Designing a minibinder against Ehrlichia ruminantium translation initiation factor IF-3

Target, IF-3: MKSNKFSNKNKINEMITAKKVKLVDQDSVMVGVVDIEEALSRARSVNLDLVEIVHDDEYPLCKIFDYSKYRYSHKKKISDSKKKQKTIIVKELKFKLNIGDNDYNVKLNMIRGFIERGDKVKISLKFIGREILHPEVGMEIIERLIKDTSDIAKPENLPKREGNLINMILTTK

Starting minibinder: PSLEERVIEVMEEIAKLEPKFNRILPMYDEKEDSYSVYETNKDDPDDGKIVIIPSEDLPVFLEWLEFKLERLKKKEEEKNQ

Predicted complex (target, then binder):
Amino acid sequence: MKSNKFSNKNKINEMITAKKVKLVDQDSVMVGVVDIEEALSRARSVNLDLVEIVHDDEYPLCKIFDYSKYRYSHKKKISDSKKKQKTIIVKELKFKLNIGDNDYNVKLNMIRGFIERGDKVKISLKFIGREILHPEVGMEIIERLIKDTSDIAKPENLPKREGNLINMILTTK
Amino acid sequence: PSLEERVIEVMEEIAKLEPKFNRILPMYDEKEDSYSVYETNKDDPDDGKIVIIPSEDLPVFLEWLEFKLERLKKKEEEKNQ
């Protein structure tokens, strides 16, 4: 089996080949579209790196920050996202990566029934053993569920990984 | 709509205009306080990427996604002329 290692090496500074970039400054403020030379000049003026965060053939997203510190940064997190609770029933369905088509379709029908009744559905996907090394495979199942229910449901939140679980809530459109 | 709902909506629209790429919805990683986005090229499975978006940058990522969507819509209009 071929090793599936996703490299997280960003292009920095002169490695960035685009002529123009969409620039985010060192304070996480969107500056907008600027020439690569202006972006590099801004990074140098604050003694930081210009880092390509998202590649794009025309306007990659670039941010000014200390790239070497980025990998070890445990940024202090102040989460303000307090979701308002609703009195809607949440039904939980568990999935495994090796789910067969018959079992998948049974659970899909259950999801449809719950959504049609006005319930929210919590999808929980559990990794077993070495599966935890390949979260992208689990995300493909999540995306399949979103697509297969897109006529009546939508994701309430982005999928969250918690240890060996990925979970997401589907709600009615 | 919430910031995450908007990200989902915009990425879905982008996928309609760039069907060649499969961009998996961002997955939040609590340990890193960041979002991971996996991108694969359907024509070349070995051409896979991962993009890491720190939680603080999700708003500017959304702004970039909206900018990308606008550009893709303009290209689609130019093809129809």

All structures and binding changes described here are computed predictions, not experimental observations.

1. The first candidate is D57N. The binder's Asp57, in helix 2, forms a salt bridge with target Lys63 and a hydrogen bond with target Ser28. The swap is likely a setback. No reliable pose emerges, so I can only infer that a neutral amide is a poor substitute for the charge opposite that lysine.

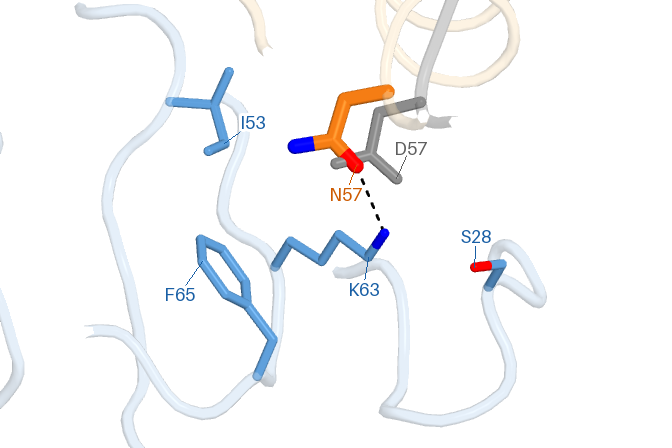
D57N, with the old side chain gray, the new one orange, and target Ser28, Ile53, Lys63 and Phe65 blue. Only one of the repeated predictions is pictured each time, with dashes for its possible hydrogen bonds; the text goes by what most predictions agree on, which may be fewer bonds.

2. Next come I50F and R71N together. Binder Ile50, in strand 3, rests on target Phe6, while Arg71, in helix 2, pairs with target Asp56 and Glu58 and lies against Tyr59. The predicted consequence for complex formation is a large loss. With two swaps and no trustworthy pose, I can't apportion the blame.

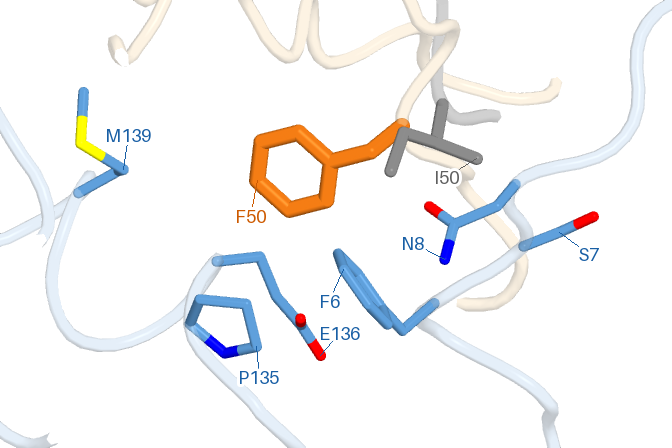
I50F among target Phe6, Ser7, Asn8, Pro135, Glu136 and Met139.

3. E4K reverses a charge in helix 1, where Glu4 touches target Leu158 and hydrogen-bonds to its backbone. My read of the prediction: probably a gain in affinity, and this becomes the current lead. The binder repositions, and Lys4 finds no lasting partner, so the contacts don't explain the gain.

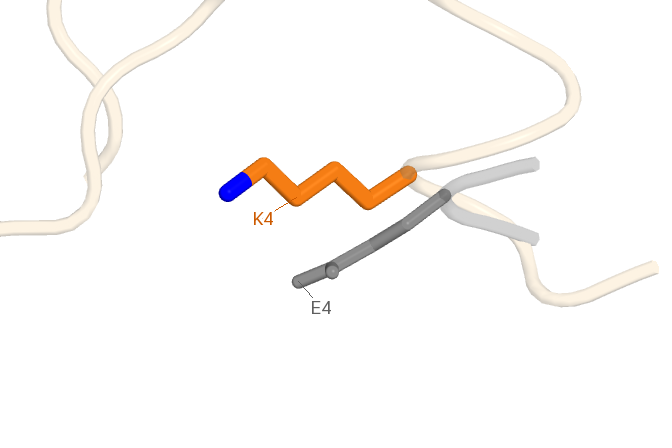
E4K, with the old binder overlaid on the new pose and no target residue near enough to draw.

4. E63F puts an aromatic ring in helix 2, where Glu63 lies against target Met30. The resulting binder is predicted to be far looser than the current lead. Phe63 touches target Met30 and Lys22, but the binder moves, gaining contacts with target Lys77 while its Tyr38 and Ile50 leave target Phe6. The ring may force a costly rearrangement.

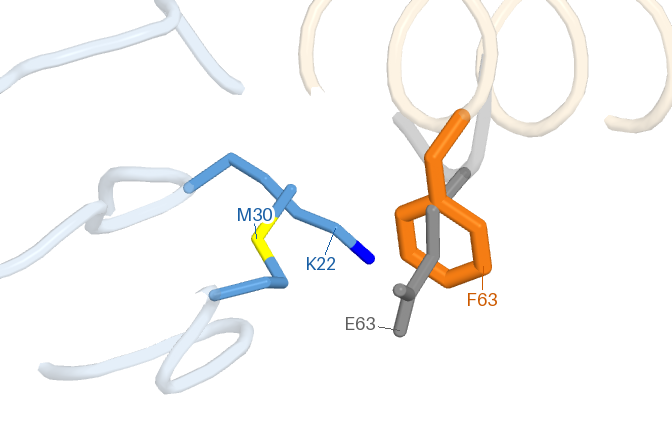
E63F beside target Lys22 and Met30.

5. E63R replaces the same glutamate, next to target Met30, with a long cation. In terms of modelled binding, it is a step backward. Arg63 keeps that contact, and the pose shifts to add others with target Lys77 and Ser81. Perhaps this position accommodates larger side chains poorly.

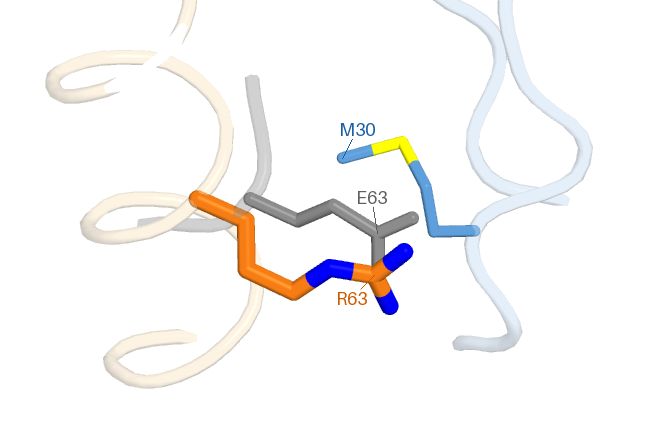
E63R beside target Met30.

6. D29Q neutralizes Asp29 in strand 1, which forms a salt bridge with target Lys77. The swap is predicted to be a wash and is not kept. In an altered pose, Gln29 hydrogen-bonds to target Lys84, and binder Ser36 and Tyr38 to target Ser81, which may offset the lost ion pair.

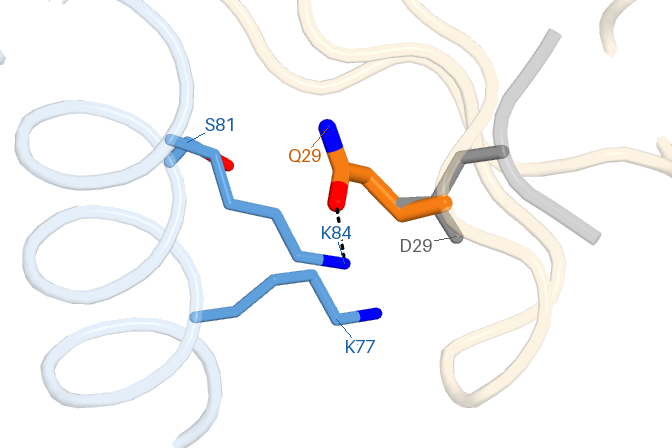
D29Q with target Lys77, Ser81 and Lys84.

7. F67L changes the helix 2 phenylalanine that nestles against target Lys22, Val33 and Tyr59. For complex formation, the computed result is a large loss. The binder can't be placed with confidence, but I suspect leucine lacks the broad, flat face needed to cover this patch.

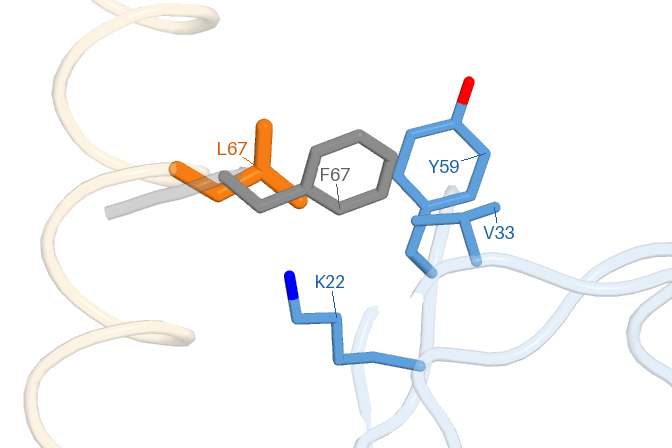
F67L with target Lys22, Val33 and Tyr59.

8. N22L alters a binder loop, where Asn22 has no consistent target contact. I read the prediction as a probable gain in affinity, and the swap joins the current lead. Leu22 settles on target Val54, plausibly burying nonpolar surface. The pose changes too: binder Asp29, Glu32 and Ile52 gain contacts with target Lys77, His74 and Tyr70, while binder Phe61 leaves target Val54 and contacts with target Phe6 are lost.

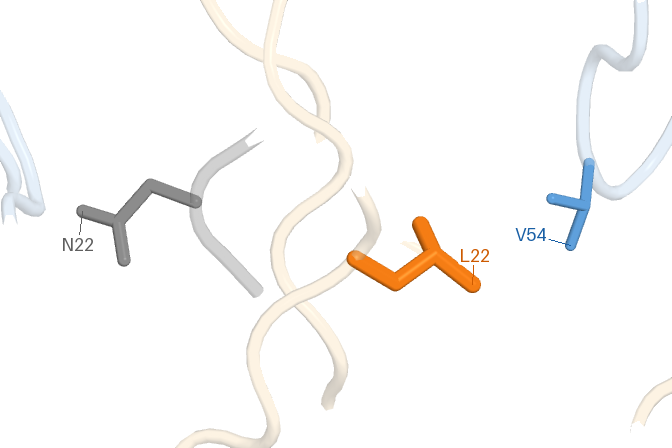
N22L near target Val54, with the old binder overlaid on the new pose.

9. This candidate combines K49F and R71V. Lys49, in strand 3, only grazes the target around Ser7 and Ile53, while binder Arg71 bridges to target Asp56 and Glu58. The binder is expected to be far looser than the current lead. In a shifted pose, Phe49 merely brushes target Phe6 and Ser7. Val71 still touches target Tyr59 but forfeits both salt bridges, a plausible cost, though either swap could contribute.

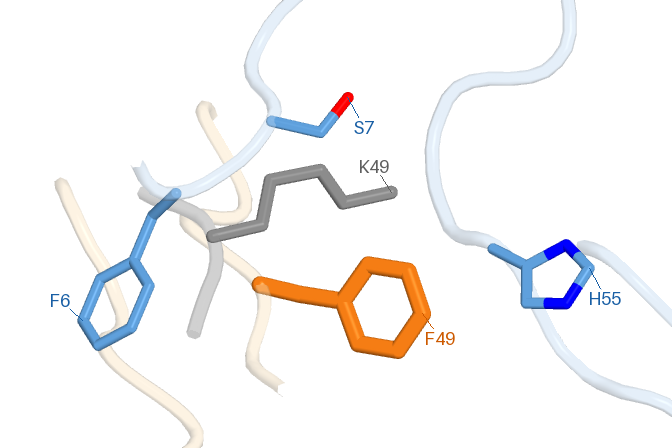
K49F near target Phe6, Ser7 and His55, with the old binder overlaid on the new pose.

10. S36D and E63Q arrive together. Ser36, in strand 2, just reaches target Lys77, and binder Glu63 rests on target Met30. In predicted binding, the pair improves on the current lead, and both are kept. Asp36 now lies against that lysine in a salt bridge, while Gln63 preserves the methionine contact. The ion pair is a tempting explanation, but this candidate alone can't separate the swaps.

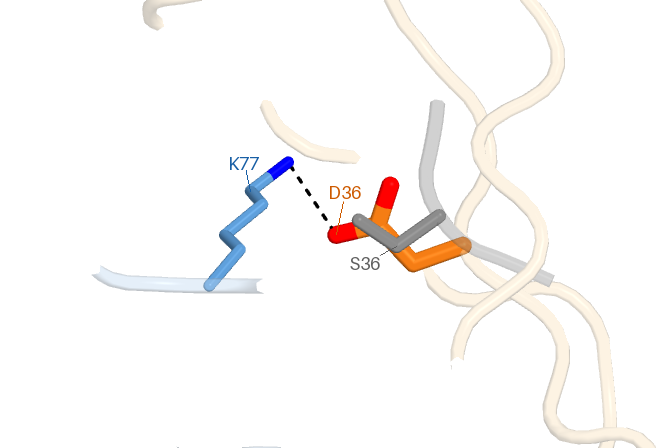
S36D beside target Lys77.

11. D36S takes away the aspartate paired with target Lys77 and leaves binder Gln63 in place. The reversal is likely a setback. Ser36 makes no stable contact, the pose moves, and binder Ser34 loses its hydrogen bond to the same lysine. This isolates a contribution from Asp36, which stays, and suggests its charge anchors the strand.

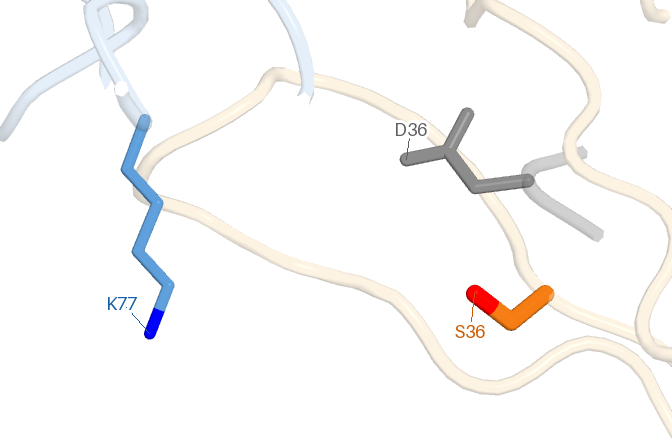
D36S beside target Lys77.

12. R71N now appears alone, replacing the arginine that engages target Asp56, Glu58 and Tyr59. The modelled effect on complex formation is a loss. Asn71 only skims the latter two, presumably lacking both the reach and the charge that this acidic loop favors.

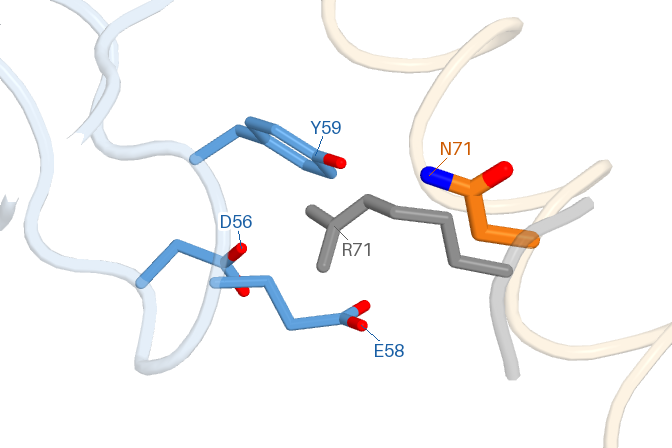
R71N with target Asp56, Glu58 and Tyr59.

13. I24E puts an acid in a binder loop, where Ile24 leans on target Ile88. My read of the computed result: probably a gain in affinity, giving a new current lead. Glu24 has no persistent partner, but binder Glu39 meets target Val54, and binder Asp47 and Gly48 hydrogen-bond to the backbone of target Ser7 and Asn8. The benefit therefore looks indirect.

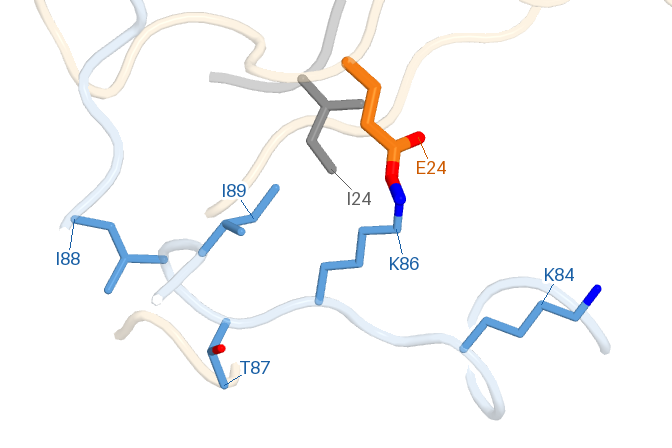
I24E with target Lys84, Lys86, Thr87, Ile88 and Ile89.

14. E32L changes a binder loop glutamate that hydrogen-bonds to target His74 and pairs with target Lys77. This candidate is predicted to bind more loosely than the current lead. Leu32 touches both residues but can make neither polar interaction, and binder Ser34 loses its bond to the lysine. New contacts with target Arg117 and Ile53 apparently don't compensate.

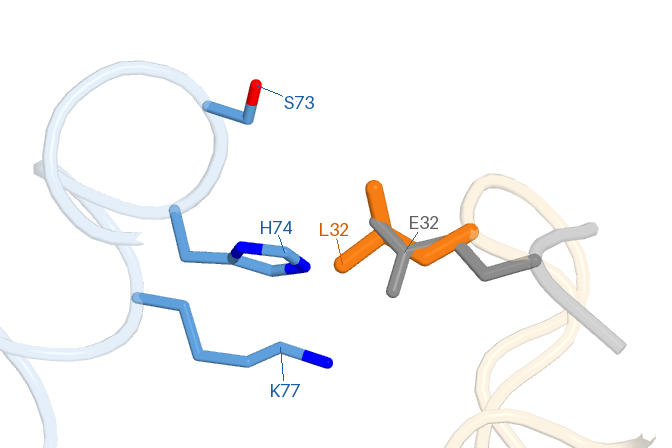
E32L with target Ser73, His74 and Lys77.

15. N41D charges a binder loop asparagine that hydrogen-bonds to the backbone of target Asn4 and sits against target Phe6. The swap is likely a setback. Asp41 disengages, and binder Glu39, Asp47 and Lys49 lose contacts with that phenylalanine. The amide may be needed as a hydrogen-bond donor, a role aspartate can't fill.

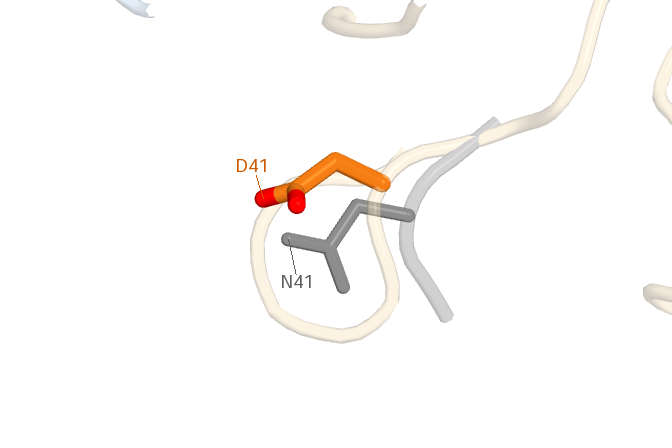
N41D, with the old binder overlaid on the new pose and no target residue near enough to draw.

16. D44W places tryptophan in the same loop, where Asp44 forms a salt bridge with target Lys5. The expected consequence for binding is a large loss. Trp44 finds no settled contact, the pose shifts, and the loop loses contacts with target Asn4 and Phe6. Binder Arg23 also lands beside target Arg117, possibly adding repulsion.

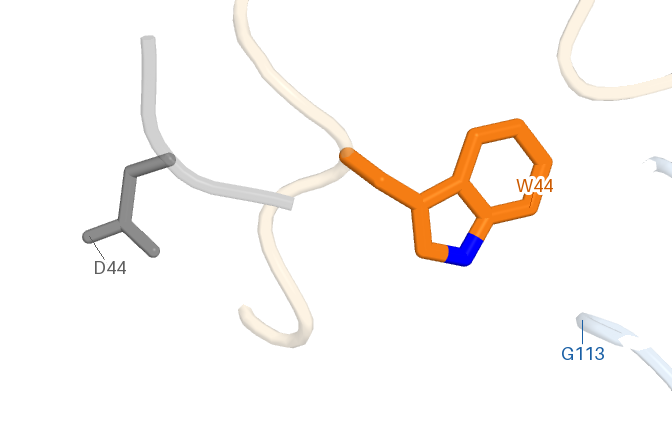
D44W near target Gly113, with the old binder overlaid on the new pose.

17. D44N keeps the shape of the aspartate facing target Lys5 but removes its charge. I read the prediction as a probable loss in affinity. Asn44 has no firm partner, and contacts with target Asn4 and Phe6 again fall away. Both swaps here point to the salt bridge securing the loop, with tryptophan's bulk perhaps an extra penalty.

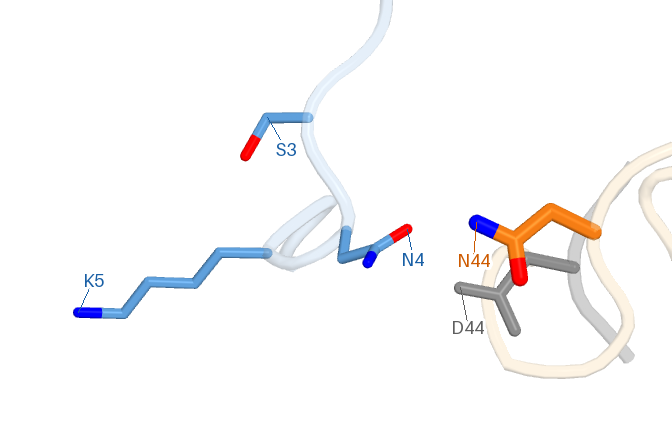
D44N with target Ser3, Asn4 and Lys5.

The best design overall is candidate 13, carrying E4K, N22L, I24E, S36D and E63Q. It is predicted to bind far better than the starting design, and its interface is modelled with confidence.

Final minibinder: PSLKERVIEVMEEIAKLEPKFLRELPMYDEKEDSYDVYETNKDDPDDGKIVIIPSEDLPVFLQWLEFKLERLKKKEEEKNQ

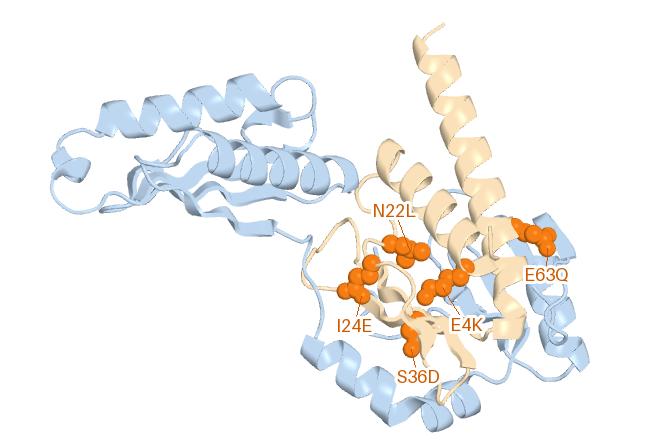
The whole final complex, with the target pale blue, the binder pale orange, and side chains that differ from the start as orange spheres.

The predictions favor a binder whose helix 2 presents nonpolar side chains flanked by complementary charges. Binder Phe67 covers target Lys22, Val33 and Tyr59, where leucine is a poor substitute. Binder Val60 and Trp64 extend this surface, though neither is varied. On either side, the binder does best with an acid at 57 for target Lys63 and arginine at 71 for target Asp56 and Glu58. At 63, glutamate or glutamine is preferred to phenylalanine or arginine.

On the binder's strands and loops, the predictions favor acids facing the target's lysines: Glu32 and Asp36 at target Lys77, and Asp44 at target Lys5. Binder Asp29 is more forgiving, and position 41 does better as a neutral amide against the target backbone. Binder Lys4, Leu22 and Glu24 are favored too, probably indirectly, since none holds a steady contact in the final complex. The changes to avoid are trading the anchoring salt bridges for amides or hydrophobic groups, and adding bulk merely to touch more of the target.